User: The target is a glutathione S-transferase from a flowering plant: MATVEEEKAGMVLLDFWVSPFGQRCRIALAEKGLQYEYREEDLVNSKSELLLRSNPVHKKIPVLLHHGRPVCESLVILDYLDEAFPDTPQLLPAPAYARARARFWADYVDKKVYECGSRLWKLKGELQAQARAEMVEILGTLEAELGEKDWFGGDSFGLVDVALAPFTAWFYSYEKYGEFSVDKVCPTLAAWARRCGERDSVAKHLTPPEKVYAFIDVLKKKYGVE

The starting minibinder is: SPSRFSSGMSYEEAMELMAELNRAARAGDEDAAEAIRERFREALTPEEYRELAEDFIANARDTGAFTDSDVREFRRVHLGE

Predicted starting complex, target first:
């Protein structure tokens, strides 16, 4: 149980503006109406001492400090927010099986979208074409799971929606490098992405797609991944 | 990390050269990659090189330039891991 002093410390999010994983946390906090101090890390130059103390194992953002106690990893943070703030809109459904399904698909996004997307903008030629085909398959799999629902959470914006929505800002880059259109190959998922963009929590925190594209170009030059 | 290595090479120059090494290796340009490795051997001690590479990896990972797979491949190719 937190002391009065710890309760007054509030919440701090250590983050990086373009990170889709950090955006998950910002969207979740906004959906729950929770107040927090945003702390931008300068990952290009140096990590803060606070970040290094708060996540010494991975030394990565996002990190949520709640009453000074760190919670690390974006999906772990989302679970924590549901549990710590039960009187807020919940990302996970109540039935155990539905919770397991939501966690399965959030894990699918974690393992598939980011890595494949990275290959799309880093590789060229036939390897890039293979990454394109894989991305179309990944998005098609997610589209099939969405089905006729408005949200992956069904009637409500849930865990899988929060896990995937930040990547909609990256779709522009995937389309440019992979030479395909999400709207053409996955029209239902594209419609979902537009619905996400109309949601206040997403609209306020989603990195503009063109800024993501410009940032990727900076990374390619800076780290020799052209 | 030092602002300069004992050889006089700046940290910024070394980071840029590491990016060029990564680029050459990824392109399969073995001649360019080996030329750069020789420059590092002339300018940095083995410990200084490892420290530089660790900083490069950390920065690339944290900004999103490297996935975990990229980190493992970089370590294998450039750090013998």
């Amino acid at each position: 149980m937190a002391t009065v002093e710890e309760e007054k410390a509030g919440m701090v999010l250590l983050d990086f503006w373009v990170s889709p994983f950090g955006q998950r946390c910002r969207i979740a906090l906004a959906e729950k109406g929770l107040q927090y101090e945003y702390r931008e890390e300068d990952l290009v130059n140096s990590k803060s001492e606070l970040l290094l103390r708060s996540n010494p194992v991975h030394k990565k953002i996002p990190v949520l400090l709640h009453h000074g106690r760190p919670v690390c990893e974006s999906l772990v943070i989302l679970d924590y927010l549901d549990e710590a703030f039960p009187d807020t809109p919940q990302l996970l459904p109540a039935p155990a099986y539905a919770r397991a399904r939501a966690r399965f698909w959030a894990d699918y996004v974690d393992k598939k979208v980011y890595e494949c997307g990275s290959r799309l903008w880093k590789l060229k030629g036939e390897l890039q074409a293979q990454a394109r085909a894989e991305m179309v398959e990944i998005l098609g799999t997610l589209e099939a799971e969405l089905g006729e629902k408005d949200w992956f959470g069904g009637d409500s914006f849930g865990l899988v929606d929060v896990a995937l929505a930040p990547f909609t800002a990256w779709f522009y880059s995937y389309e440019k490098y992979g030479e395909f259109s999400v709207d053409k190959v996955c029209p239902t998922l594209a419609a979902w992405a537009r619905r996400c963009g109309e949601r206040d929590s997403v609209a306020k925190h989603l990195t503009p797609p063109e800024k993501v594209y410009a940032f990727i170009d900076v990374l390619k030059k800076k780290y020799g991944v052209e | 990390s030092p602002s300069r290595f004992s050889s006089g090479m700046s940290y910024e120059e070394a980071m840029e050269l590491m990016a060029e090494l990564n680029r050459a290796a990824r392109a399969g340009d073995e001649d360019a990659a080996e030329a750069i490795r020789e420059r590092f051997r002339e300018a940095l001690t083995p410990e200084e090189y490892r420290e530089l590479a660790e900083d490069f990896i950390a920065n690339a990972r944290d900004t999103g330039a490297f996935t975990d797979s990229d980190v493992r491949e970089f370590r294998r190719v450039h750090l013998g891991e």

Where do they meet?

Expert: Binder helices 1 and 3 surround target Y223, and binder T63 rests against target F16, L43 and V44. The following loop reaches target Y114 and E115, while binder R23, D62 and D70 form salt bridges with target E226, K47 and K122, respectively. All structures and binding effects here are computed predictions, not experimental findings.

User: What does A60I+R61Q+T63L do in helix 3?

Expert: It is predicted to destabilize the complex greatly. Originally, A60 touches target Y223, R61 meets target K60, and T63 occupies the hydrophobic patch. The variant cannot be placed reliably, so crowding by the larger side chains is only a guess.

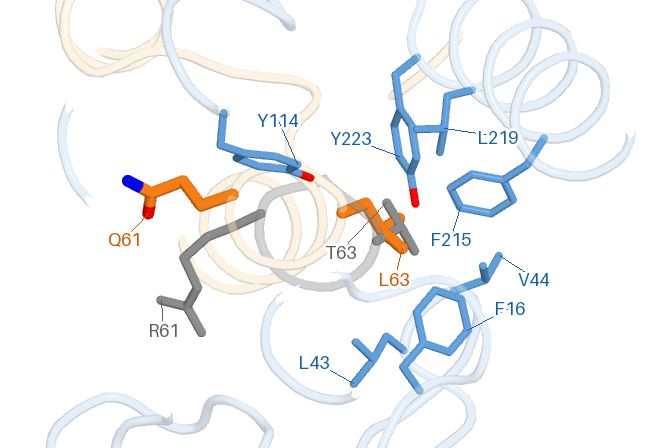
T63L and R61Q (old side chains gray, new orange), with target residues in blue, including F16, L43 and Y223. Here and below, any dashes link polar atoms that lie close in one sampled model; the discussion ignores those that don't recur across predictions.

User: And A60L+G64F+T67Y?

Expert: Expect a much weaker binder. L60 still touches target Y223, but the loop mutations lose hydrogen bonds to target Y114 and E115, and binder A65 leaves target L219 and Y223. Bulky rings may distort this loop.

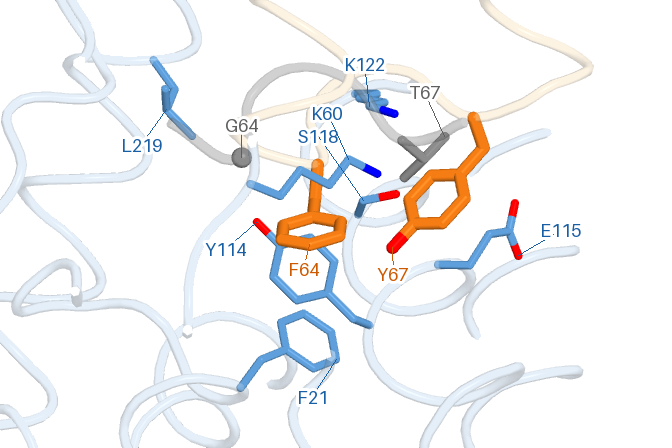
G64F and T67Y near target Y114 and E115.

User: What about R23P+D62A?

Expert: This variant is predicted to destabilize the complex severely. The salt bridges to target E226 and K47 disappear, as does a hydrogen bond to the target K221 backbone. Proline may also disrupt helix 1.

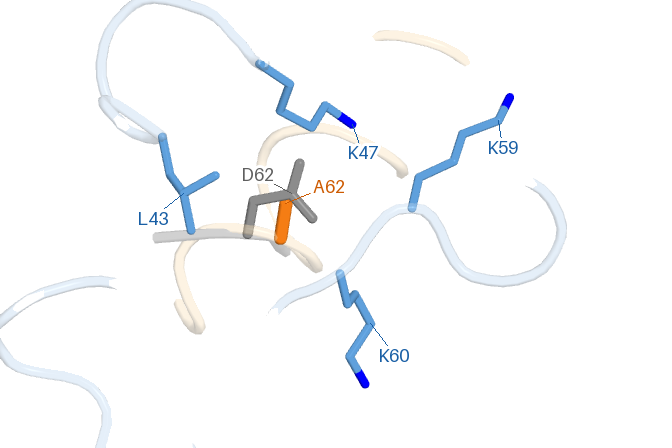
D62A with target L43, K47, K59 and K60.

User: How does N59S+D62N fare?

Expert: It is predicted to stabilize the complex and becomes the parent sequence, the base for further mutations. In helix 3, S59 adds hydrogen bonds to target Y223, which N59 only rests against. N62 trades the salt bridge with target K47 for contact with target L43, and binder T63 now reaches Y223. The smaller serine may let the tyrosine settle closer, though neither mutation is tested alone.

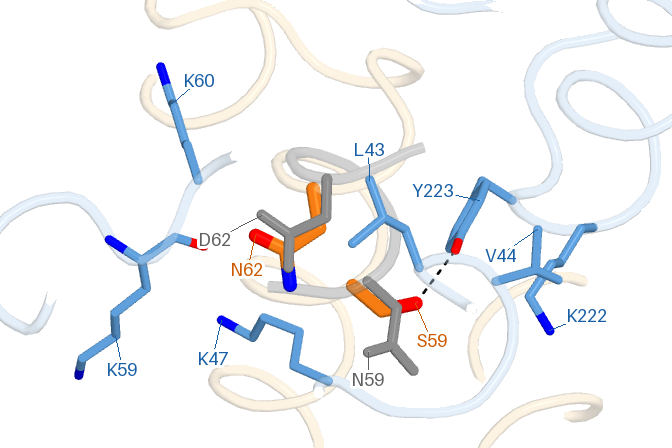
N59S and D62N near target L43, K47 and Y223.

User: What happens with R26G+N62D+D70L?

Expert: A much weaker binder is expected. D62 recovers the salt bridge to target K47, but L70 in helix 4 cannot pair with the charge of target K122. G26 in helix 1 gives up arginine's hold on the K122 backbone and target V225. These losses plausibly outweigh the gain.

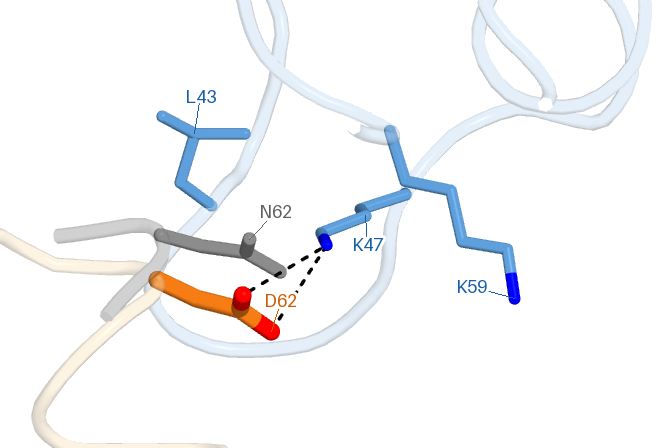
N62D beside target L43, K47 and K59.

User: And N22F+R26W, in helix 1?

Expert: The pair is predicted to destabilize the complex sharply. F22 touches target Y223 and W26 lies against target L123 and V225, but the old hydrogen bonds to the target backbone at Y223 and K122 vanish. Aromatic contact seems a poor substitute.

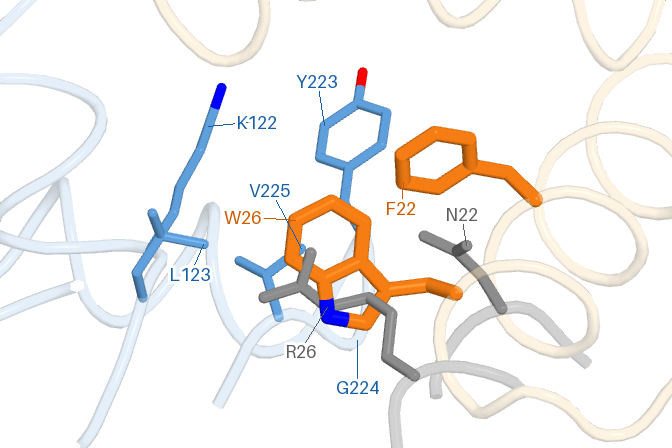
N22F and R26W with target K122, L123, Y223 and V225.

User: What does F56N+R61Y+T63V give?

Expert: It is expected to be a weaker binder. Y61 removes a positive charge near target K60, and V63 adds contact with target F16 and L219. However, N56 only grazes target Y223, so losing the phenylalanine ring may cost more than the rest provides.

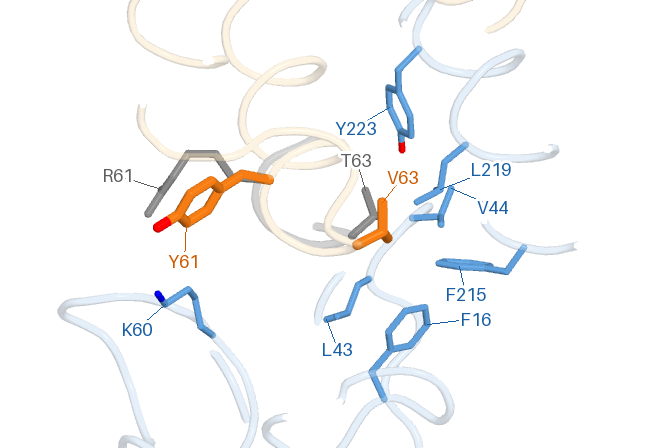
T63V and R61Y among target F16, K60, L219 and Y223.

User: How about N22Y+R26V+N62D?

Expert: The prediction is a far weaker binder. The salt bridge to target K47 returns, but Y22 loses the hydrogen bond to the target Y223 backbone, and V26 makes no lasting contact. This again suggests that helix 1 needs its polar side chains.

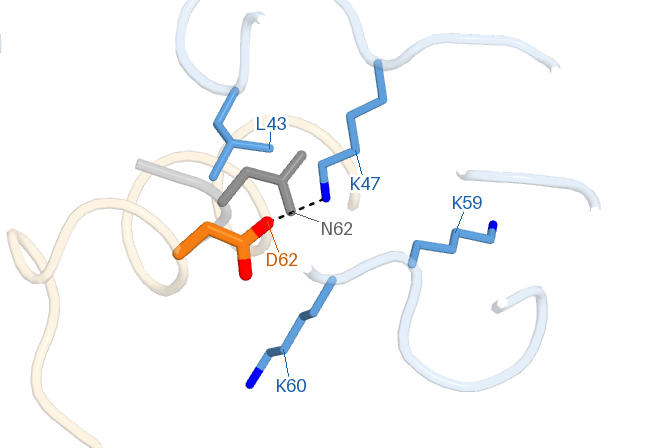
N62D with target L43, K47 and K60.

User: And R26K+D70P?

Expert: It is predicted to destabilize the complex heavily. Both original residues engage target K122. Proline removes the acidic partner and may disturb helix 4, but without a trustworthy pose the new contacts are unknown.

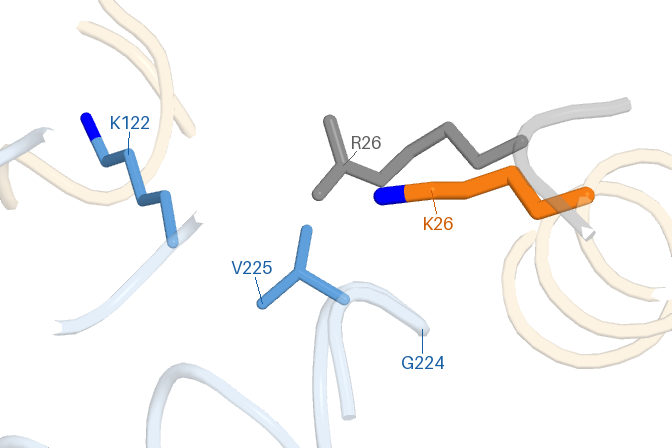
R26K near target K122, G224 and V225.

User: What does M15F do alone?

Expert: Predicted stability is about unchanged. In helix 1, F15 reaches target K222 and Y223, where methionine has no persistent contact. That brings no clear benefit, so the parent sequence stays.

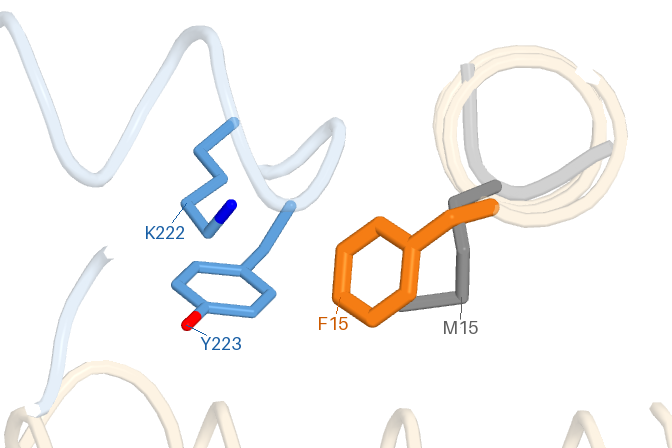
M15F beside target K222 and Y223.

User: What about S59W+F66I?

Expert: This is expected to be a much weaker binder. In the parent sequence, S59 hydrogen-bonds to target Y223 and loop residue F66 leans on target V225. Tryptophan may be too large, although the variant's placement is too uncertain to tell.

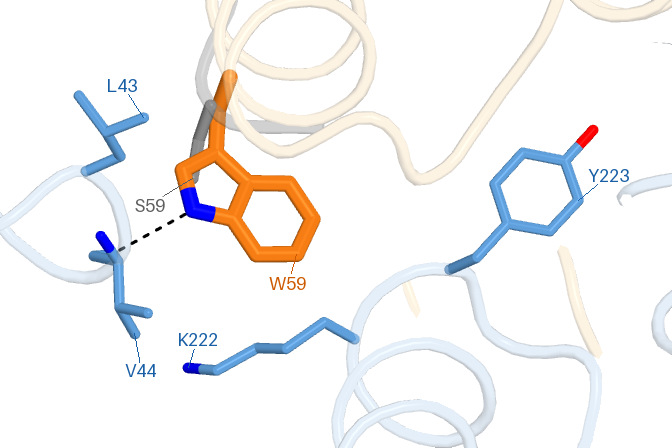
S59W with target L43, V44, K222 and Y223.

User: And F56Q+T63F?

Expert: It is predicted to destabilize the complex greatly, and no dependable pose emerges. F56 and T63 both flank target Y223, so the mutations may remove support on one side while overfilling the other.

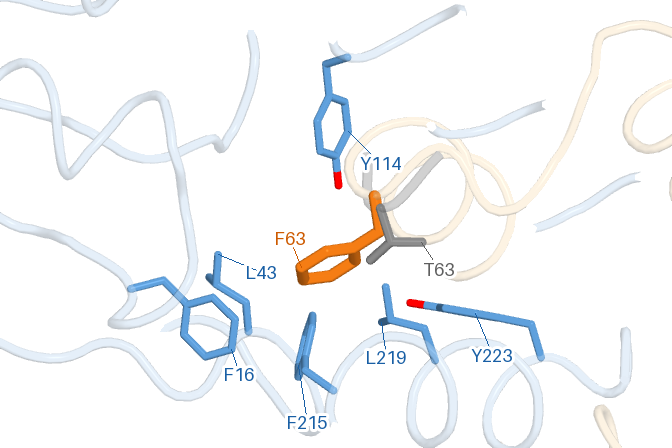
T63F near target F16, L43 and Y223, with the old binder laid onto the new pose.

User: How does A58N fare?

Expert: It is expected to be a stronger binder and joins the parent sequence. A58 in helix 3 has no stable contact, and N58 only brushes target H58 and K59. Nearby, binder R61 and N62 gain hydrogen bonds to the target backbone at H58 and I61, although binder R26 loses its bond to target K122. The benefit may therefore be indirect, through a better seated helix.

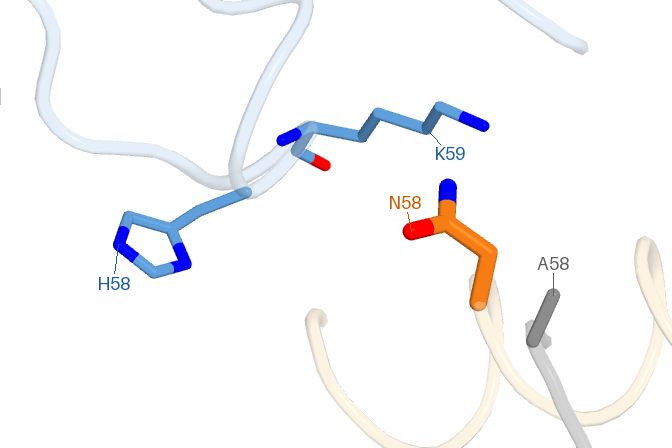
A58N beside target H58 and K59.

User: What happens with Y11F+R61Q?

Expert: Expected binding is much the same, so neither is kept. F11 in helix 1 skims target N45, whereas Y11 has no regular partner. Q61 removes the like charge beside target K60 but loses the bond to the target H58 backbone. Binder N58 gains hydrogen bonds to target H58 and K47, while binder D55 loses its salt bridge to K47. These changes may cancel.

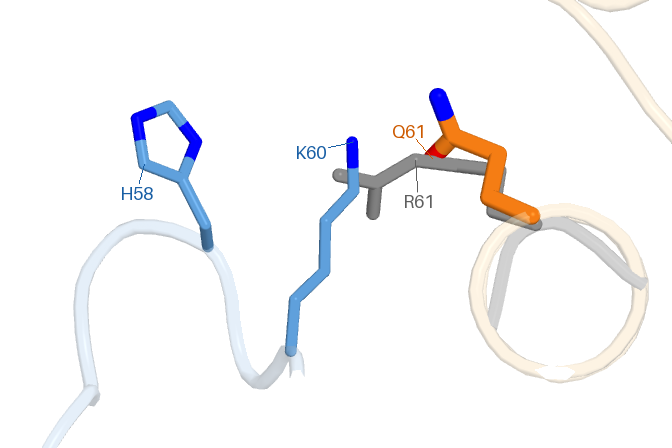
R61Q with target H58 and K60.

User: And M15F+R61Q+V71A?

Expert: This variant is predicted to stabilize the complex and becomes the parent sequence. F15 adds contact with target K222 and Y223, and Q61 replaces the like charge near target K60 with a hydrogen bond to it. Binder R26 regains the target K122 backbone, and N58 again takes over from D55 at target K47. Position 71 in helix 4 stays off the interface. Small gains may add up, but no single mutation can be credited.

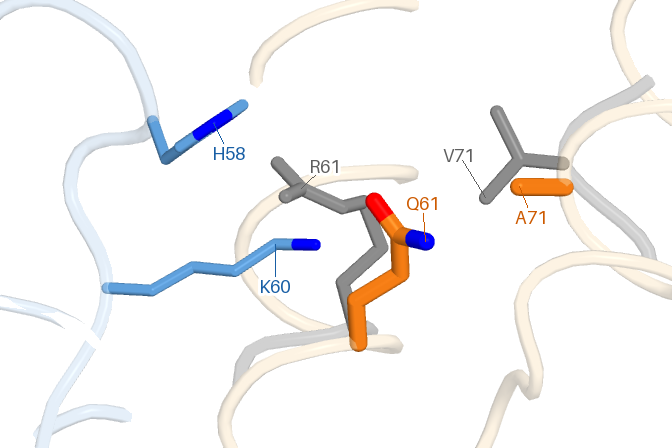
R61Q and V71A, with target H58 and K60.

User: What does F56R+F66R do?

Expert: A far weaker binder is predicted. The phenylalanines lie against target Y223 and V225, and arginines would probably suit these nonpolar surfaces and nearby lysines poorly. There is no reliable pose to confirm that.

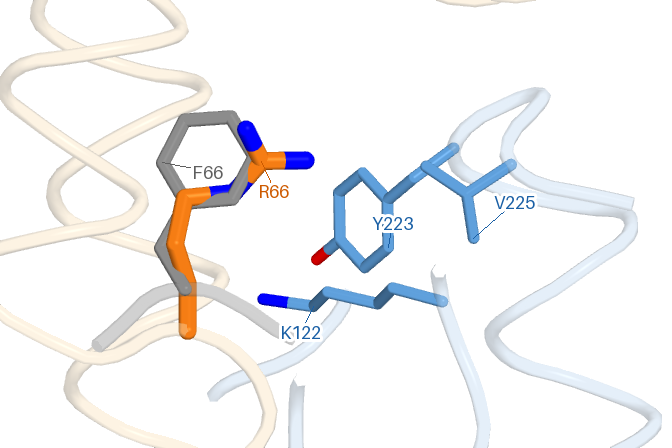
F66R near target K122, Y223 and V225.

User: And H78F?

Expert: It leaves predicted stability essentially unchanged and is not kept. Neither side chain at this helix 4 position makes lasting contact with the target.

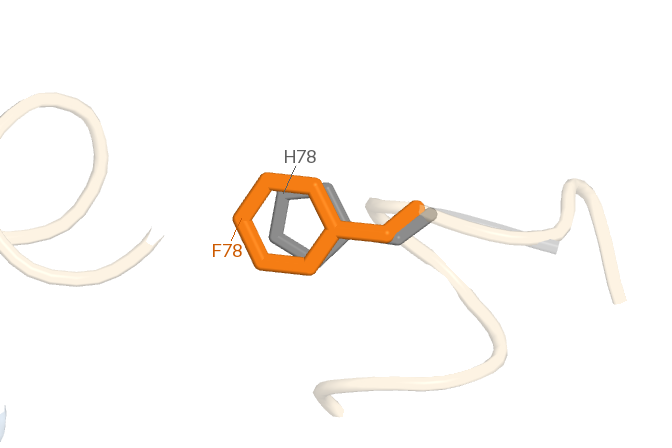
H78F, with no target residue close enough to draw.

User: Which design comes out best overall?

Expert: M15F+A58N+N59S+R61Q+D62N+V71A is expected to be a much stronger binder than the start, with a confidently modelled interface.

Its sequence is: SPSRFSSGMSYEEAFELMAELNRAARAGDEDAAEAIRERFREALTPEEYRELAEDFINSAQNTGAFTDSDAREFRRVHLGE

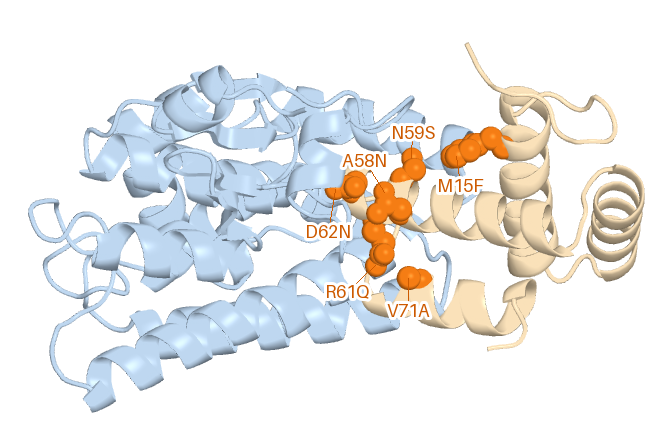
The final complex, with the target pale blue, the binder pale orange and mutated side chains as orange spheres.

User: What does this target want from a binder?

Expert: The predictions favor enclosing target Y223 with aromatic F56 and compact A19, S59, A60, T63 and A65, with F15 at the edge and hydrophobic F66 against target V225. Around that core they favor polar partners: N22 and R26 for the target backbone, R23 for target E226, T67 for target E115 and acidic D70 for target K122. Neutral amides at binder positions 58, 61 and 62 suit the target loop from H58 to I61.

They disfavor bulky residues at binder positions 59, 60, 63 and 64, polar replacements for F56 or F66, prolines in the contacting helices, and trading hydrogen bonds for aromatic contact. Most of these lessons come from combined mutations, so each position's share remains an inference.